# A minibinder against an HxlR-type helix-turn-helix protein

Target, an HTH hxlR-type domain-containing protein: MIRSLTLTHGRHRSRDGGIRSDTDYRGGVRAPLDKDMFDPLCPSGLMPIRVGDKWAGMVIRCLEHGPRRFSELRVPIRGVTAKALTKSLRGLERDGLVSRVAGLGYELTPLGRSILEPLDAMCAWAREHWDELIDAREA

Starting minibinder, 70 residues: GKEEVLAELYRQINIFFEKADSAEDIWEGIDELLEILEFYESEGIISDPDGDTVFNYFFLLYEKWVEKNQ

Folding the sequences together gives this model.
Amino acid sequence: MIRSLTLTHGRHRSRDGGIRSDTDYRGGVRAPLDKDMFDPLCPSGLMPIRVGDKWAGMVIRCLEHGPRRFSELRVPIRGVTAKALTKSLRGLERDGLVSRVAGLGYELTPLGRSILEPLDAMCAWAREHWDELIDAREA
Amino acid sequence: GKEEVLAELYRQINIFFEKADSAEDIWEGIDELLEILEFYESEGIISDPDGDTVFNYFFLLYEKWVEKNQ
Repeated sequence: MIRSLTLTHGRHRSRDGGIRSDTDYRGGVRAPLDKDMFDPLCPSGLMPIRVGDKWAGMVIRCLEHGPRRFSELRVPIRGVTAKALTKSLRGLERDGLVSRVAGLGYELTPLGRSILEPLDAMCAWAREHWDELIDAREA
Repeated sequence: GKEEVLAELYRQINIFFEKADSAEDIWEGIDELLEILEFYESEGIISDPDGDTVFNYFFLLYEKWVEKNQ
């Protein structure tokens, strides 16, 4: 009687997040996007590195092998002003990725260290597609 | 205008380092300077390069302060 036909375990929506069903090999209509595909509590809204902060990734990588003073960070990060670097460092601190140490030094927190793996993956992707990325920007 | 704002910023930075006693004071000064510079830049009163120059001066004095208080 009750819910004999409404079995939620058969929907599979949480498993596949929707099948990519554009017209490529099926010639059919794409499935509508799931209105619940982004959980309101989804951690993706807590992204600690903002799109467009070109210094943050470089700062994190400079700190991989230990704490660095402000002046040391400016050496490999060409073109950064003291103001821009400080703003990036303060943002990373607010996001819990770096912390201050003595002598205007900075170090990665355990959380900040954990982001090196995804950052390395993005760098590897960029290296793999380097020619395509350069050609697109020069067009 | 701009010249008066820059002159006041440099004066306040000099006074700040006359009074600074600790690293915590320096961190607070950095935050305050960034807020003030962002305000004047957003209002079009100073340019972004002007803000950079003022900030570099602050850091020059900080480096000297650290050497004297090590």

The site on the target combined a basic helical stretch, bearing Lys83, Lys87 and Arg90, with less polar surface around Phe70, Ala82, Thr86, Leu104 and Tyr106. The binder met it with helices 2 and 3. Its Asp31 and Glu38 formed salt bridges with target Arg90 and Lys87, respectively, while its Glu41, Asp48 and Asp52 surrounded target Lys83. Binder Trp27, Leu34, Phe55, Phe59 and Tyr62 supplied nonpolar packing.

All structures and binding effects described here were predicted by computation, and none was measured. Each round introduced substitutions into the reference, the best binder so far, which was initially the starting design.

## The aromatic face and the surroundings of target Lys83

In round 1, Glu41Asp + Gly51Trp + Tyr62Trp was predicted to weaken binding. Binder Glu41 had paired with target Lys83, which binder Gly51 only grazed, and binder Tyr62 had rested on target Leu104. The variant could not be placed reliably, and the effects of the shorter acid and the added bulk could not be separated.

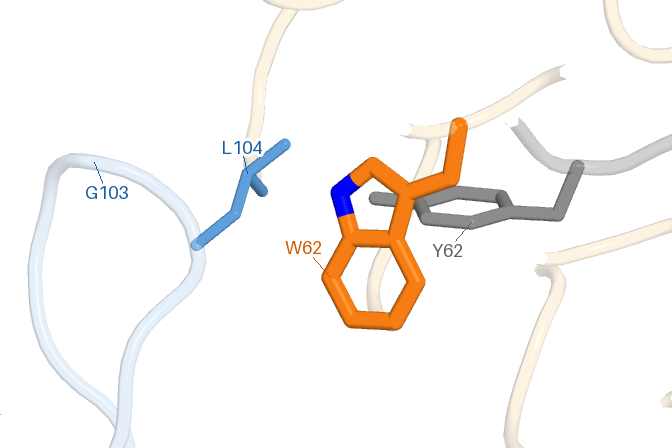
Tyr62Trp beside target Gly103 and Leu104, with the old side chain in gray, the new one in orange and target residues in blue. In every panel, a dashed line is a polar contact in that particular model; some don't hold up in repeat predictions, and the text doesn't count them.

Round 2, Asp31Gln + Phe55Ser + Phe59Ile, gave a large predicted loss. It removed the charge facing target Arg90, the ring covering target Ala82, Lys83 and Thr86, and the ring against target Phe70. No dependable complex emerged, and any of these changes could have contributed.

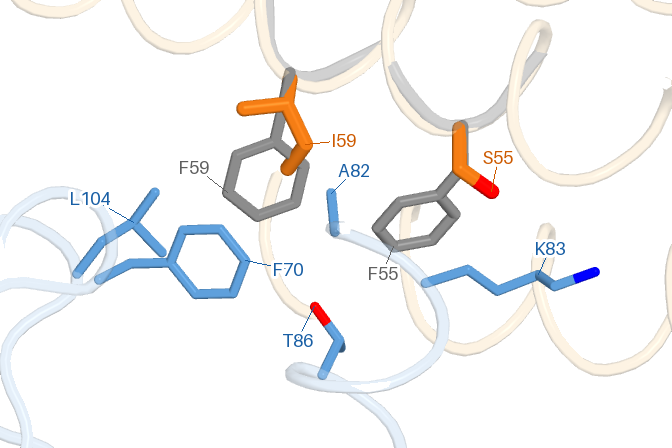
Phe55Ser + Phe59Ile near target Phe70, Ala82, Lys83 and Thr86.

Glu41Met alone, in round 3, was predicted to weaken binding. Methionine could not maintain the salt bridge from helix 2 to target Lys83, which suggested that the charge was useful in this background, although the variant's binding geometry was uncertain.

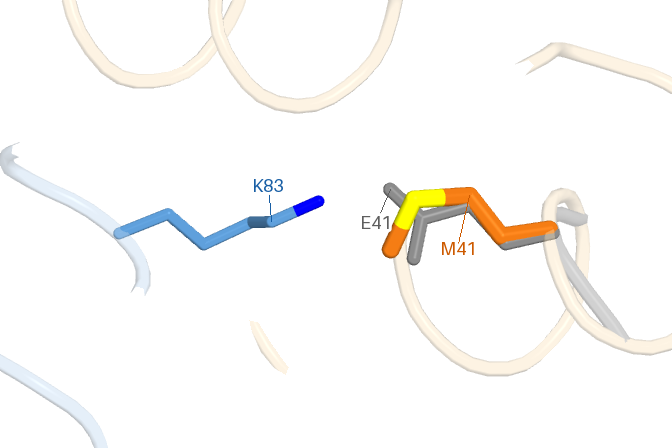
Glu41Met beside target Lys83.

Round 4 tested Phe59Tyr, and predicted binding was essentially unchanged. Either ring on helix 3 lay against target Phe70, so the hydroxyl appeared to be tolerated without benefit in this setting. The substitution was not kept.

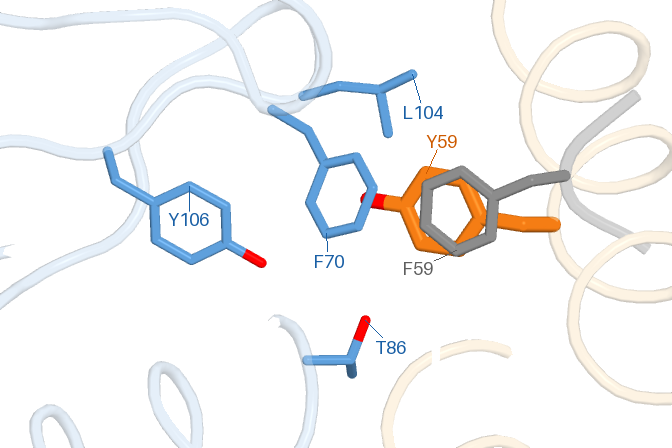
Phe59Tyr with target Phe70, Thr86, Leu104 and Tyr106.

Ile30His + Glu41Arg + Phe59Tyr, in round 5, produced a large predicted loss. Binder Ile30, which had lightly touched target Thr86, became polar, and a positive charge replaced an acidic partner of target Lys83. The new contacts were uncertain, but since Phe59Tyr had been neutral alone, the helix 2 substitutions were the likelier causes.

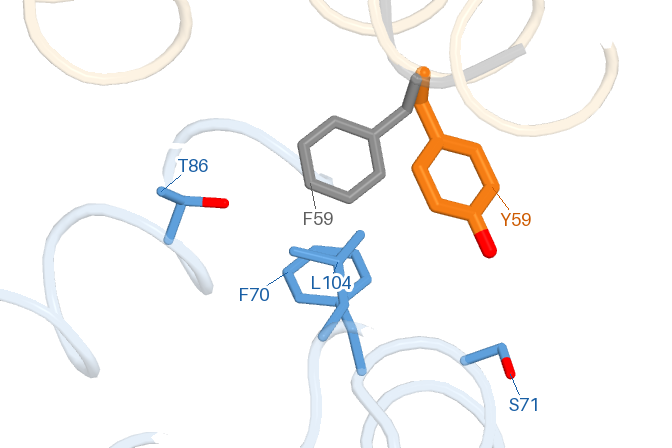
Phe59Tyr near target Phe70, Ser71, Thr86 and Leu104.

In round 6, Asp31Glu + Glu41Pro + Tyr62Ile left predicted binding about level, and the reference stood. The longer Glu31 reached target Arg100 as well as Arg90, Ile62 still lay on target Leu104, and binder Leu34 and Glu38 added packing along the basic helix. Against this, binder positions 41 and 52 both lost their salt bridges to target Lys83. The gains may have offset the losses, even with a proline, which usually disturbs a helix.

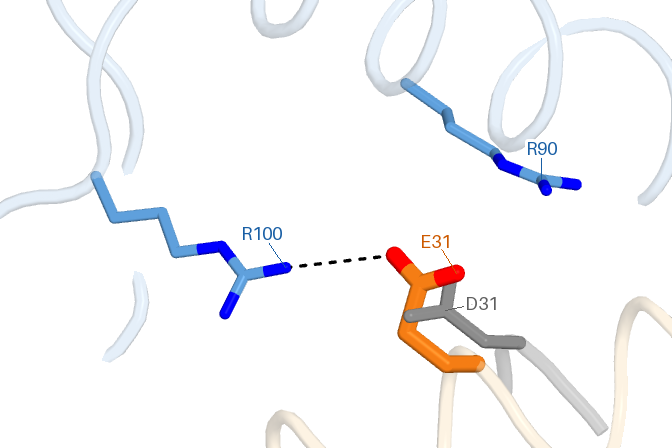
Asp31Glu with target Arg90 and Arg100.

## Binder Trp27, Phe55 and Asp48

Round 7 introduced Trp27Glu + Phe55Asp + Phe59Tyr, which was predicted to weaken binding greatly. Binder Trp27 had spanned target Arg100, Leu104 and Tyr106, and binder Phe55 had covered the surface around target Ala82. The variant found no reliable placement. Despite the site's positive charge, acids were apparently poor replacements for these broad rings.

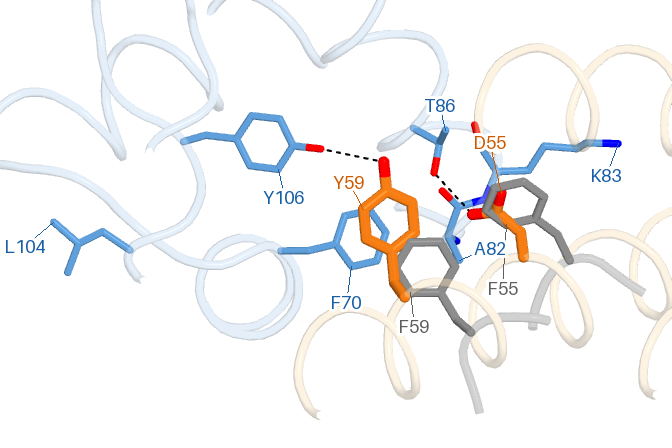
Phe55Asp + Phe59Tyr near target Phe70, Ala82, Lys83 and Thr86.

Trp27Asp + Leu34Thr + Phe55Asp brought a large predicted loss in round 8. The same two rings were removed, and the binder leucine that had lain against target Lys87 became smaller and more polar. Loss of nonpolar surface was a plausible cause, though there was no trustworthy complex to confirm it.

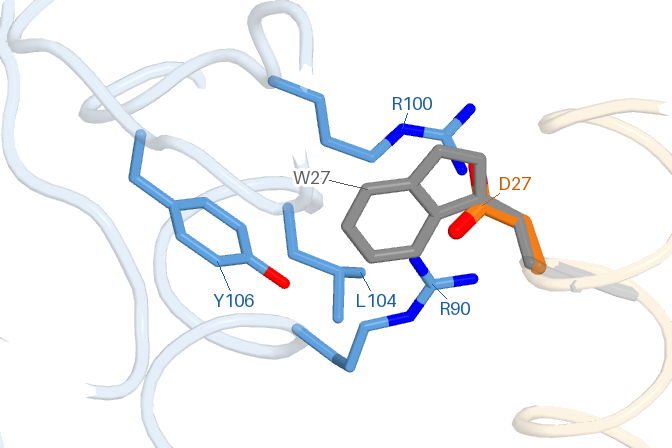
Trp27Asp beside target Arg90, Arg100, Leu104 and Tyr106.

In round 9, Asp48Gln made little difference to predicted binding and was not adopted. On helix 3, Asp48 had made both a salt bridge and a backbone hydrogen bond with target Lys83, whereas glutamine only brushed it. Those contacts seemed dispensable here, perhaps because binder Glu41 and Asp52 still engaged the lysine.

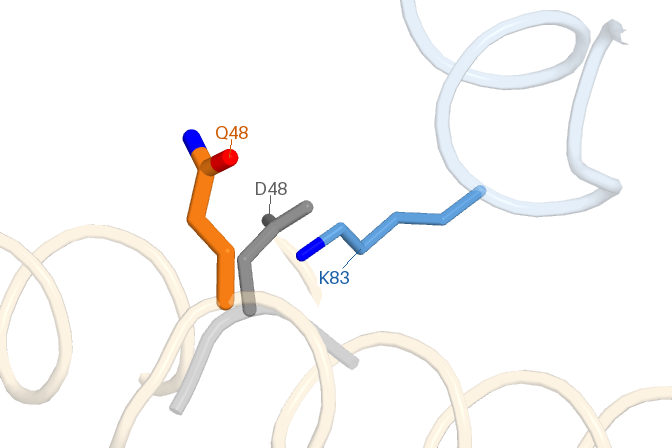
Asp48Gln beside target Lys83.

Trp27Lys, the only substitution in round 10, was predicted to weaken binding. The geometry was unresolved, but lysine lacked the flat surface that had covered target Leu104 and Tyr106, and it might also have been repelled by target Arg100. This round isolated the value of the tryptophan.

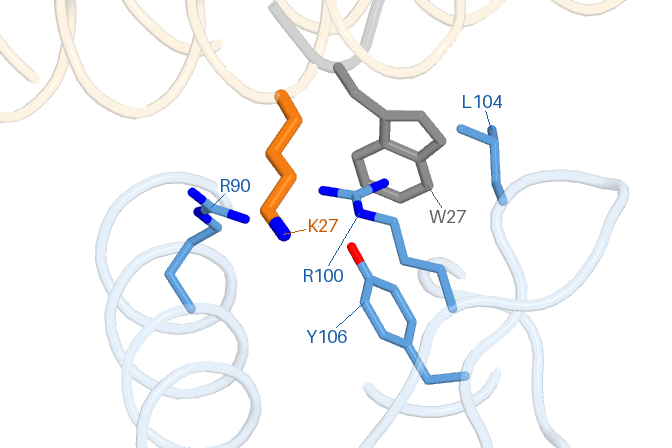
Trp27Lys with target Arg90, Arg100, Leu104 and Tyr106.

## Along the target's basic helix

Round 11 combined Ile30Leu + Leu34Met + Glu63Leu and gave a large predicted gain. On helix 2, Leu30 settled against target Thr86, which isoleucine had scarcely reached. Where Leu34 had packed only against target Lys87, the longer, flexible Met34 also met Lys83, Thr86 and Arg90. Binder position 63 made no persistent target contact before or after. The binder shifted, and its Asp31 gained packing against target Arg90 and a salt bridge to Arg100.

A closer fit against the threonine and the aliphatic stems of the basic side chains probably helped, although no substitution could be credited individually. All three were carried forward in the new reference.

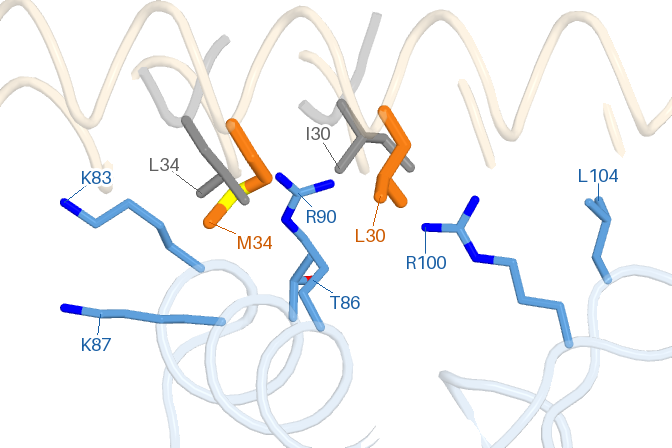
Ile30Leu + Leu34Met with target Lys83, Thr86, Lys87 and Arg90.

In round 12, Glu38His + Asp48Glu + Gly51Glu was predicted to weaken binding sharply. In the reference, binder Glu38 and Gly51 only skimmed target Lys87 and Lys83, respectively, while Asp48 held its polar contacts with the latter. Longer acids may have crowded the approach to Lys83, but without a dependable structure the cause remained open.

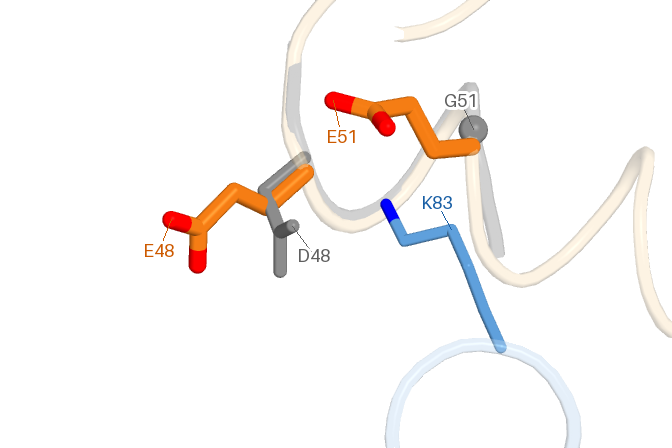
Asp48Glu + Gly51Glu around target Lys83.

Round 13, Asp48Lys, resulted in a large predicted loss. The salt bridge and backbone hydrogen bond with target Lys83 gave way to a marginal contact, and binder Asp52 lost its hydrogen bond to target Thr81. Since neutral glutamine had been tolerated, albeit in the earlier reference, charge repulsion was a likelier explanation than the missing bridge alone.

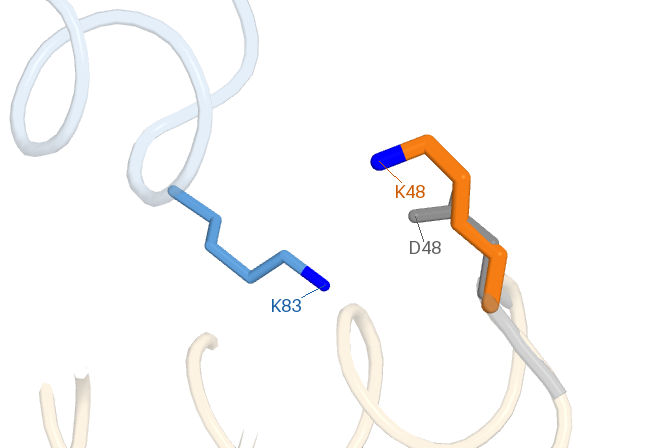
Asp48Lys beside target Lys83.

With Glu38Phe in round 14, binding was predicted to weaken greatly, and the variant could not be positioned with confidence. This helix 2 glutamate had made only glancing contact with target Lys87, so the contacts did not explain the size of the loss. A bulky ring may have suited this charged edge poorly.

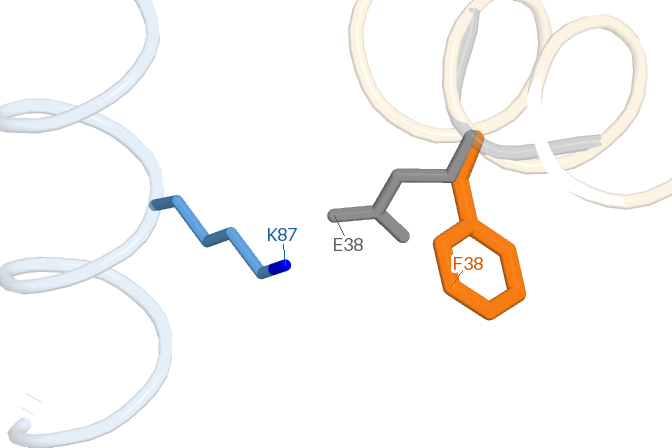
Glu38Phe beside target Lys87.

## The surface around target Phe70, Thr86 and Leu104

Round 15 returned to Phe59Tyr, which was predicted to strengthen binding. Binder Phe59 had lain against target Phe70 and Ala82; after a shift of the binder, tyrosine met Phe70 and Leu104. Binder Asp52 added packing against target Lys83, while binder Ala23 and Ile26 lost theirs against Leu104. The contrast with round 4 suggested that the tyrosine's value depended on the arrangement established in round 11. This variant became the reference.

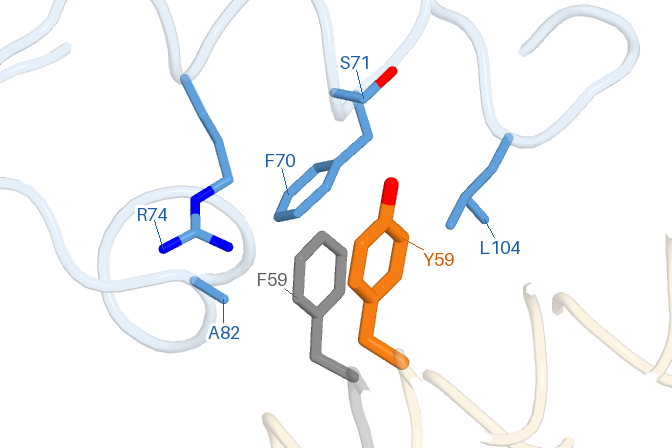
Phe59Tyr with target Phe70, Ser71, Arg74, Ala82 and Leu104.

Leu37Ile + Glu38Val + Phe55His led to a large predicted loss in round 16. Binder Leu37 had hardly reached target Lys83, and Glu38 no longer had a stable partner, whereas Phe55 covered target Ala82, Lys83 and Thr86. The new interface was uncertain. The polar histidine may have packed poorly, and two β-branched residues may have destabilized helix 2.

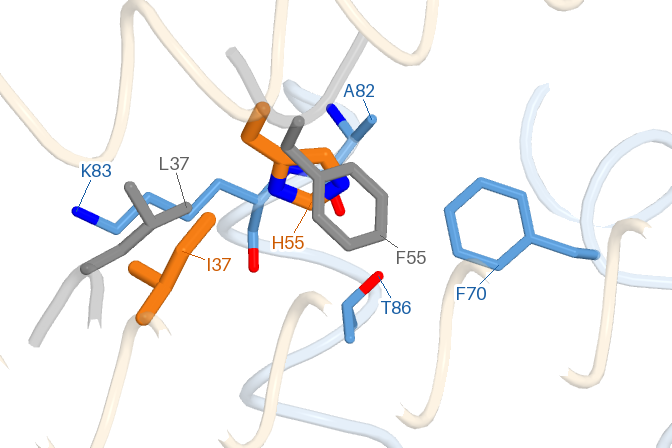
Leu37Ile + Phe55His near target Phe70, Ala82, Lys83 and Thr86.

In round 17, Trp27Arg + Leu30Lys + Tyr62Phe was predicted to weaken binding severely. Positive charges replaced the ring against target Arg100, Leu104 and Tyr106 and the leucine against target Thr86. On a basic site, these changes seemed more disruptive than removing a hydroxyl from the binder ring at position 62, although no reliable complex was obtained.

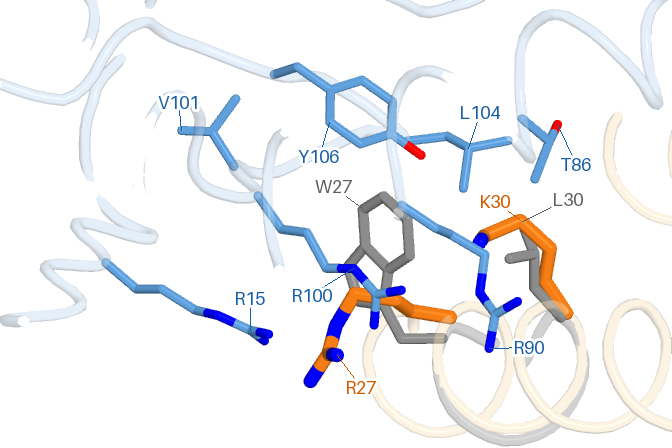
Trp27Arg + Leu30Lys near target Thr86, Arg90, Arg100, Leu104 and Tyr106.

Round 18 tested Phe55Leu, and the result was a predicted loss. Leucine retained contact with target Ala82 and Lys83 but not Thr86. The binder moved, losing the packing of its Met34 against target Lys83, a salt bridge from its Glu35 to target Arg90, and the hydrogen bond from its Asp52 to target Thr81. New contacts, including a hydrogen bond from Asp52 to the backbone of target Ala82, apparently did not compensate. The position seemed to need the ring's reach as well as its hydrophobicity.

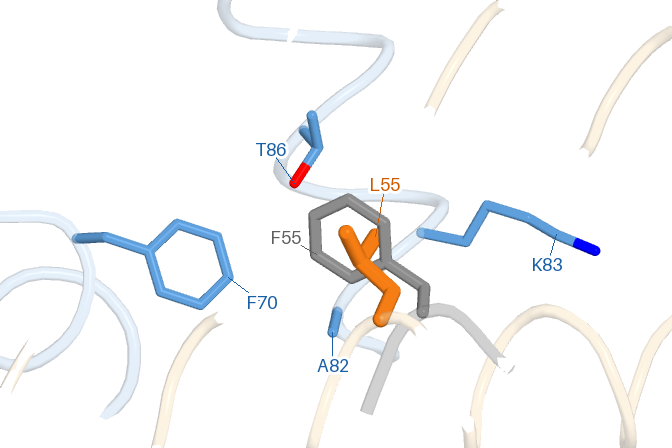
Phe55Leu with target Phe70, Ala82, Lys83 and Thr86.

## The interface as a whole

The best design was that of round 15. It carried Ile30Leu + Leu34Met + Phe59Tyr + Glu63Leu and was predicted to bind far more strongly than the starting design.

Final minibinder: GKEEVLAELYRQINIFFEKADSAEDIWEGLDELMEILEFYESEGIISDPDGDTVFNYFYLLYLKWVEKNQ

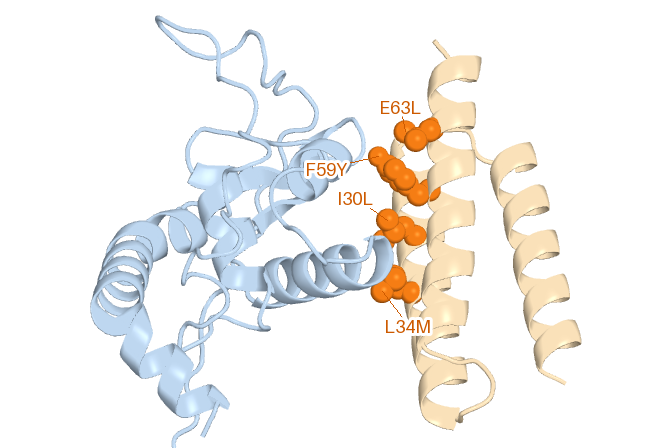
The final complex, with the target in pale blue, the binder in pale orange and the side chains that differ from the start as orange spheres.

The predictions favored a binder with a nonpolar face bordered by acids. They preferred tryptophan at binder position 27, over target Arg100, Leu104 and Tyr106, and phenylalanine at 55, over target Ala82, Lys83 and Thr86. Binder Leu30 and Met34, introduced together with Leu63, fitted along the basic helix, and in that setting tyrosine was preferred at 59, against target Phe70 and Leu104. Binder Tyr62 also covered Leu104, though isoleucine could make that contact.

Around this face, the favored design paired Asp31 with target Arg90 and Arg100, Glu35 with target Arg90, and Glu41, Asp48 and Asp52 with target Lys83, although not every bridge was indispensable. The predictions disfavored lysine at binder positions 27 and 48, methionine at 41, phenylalanine at 38, the smaller leucine at 55, and every combination that exchanged Trp27 or Phe55 for a polar or charged residue.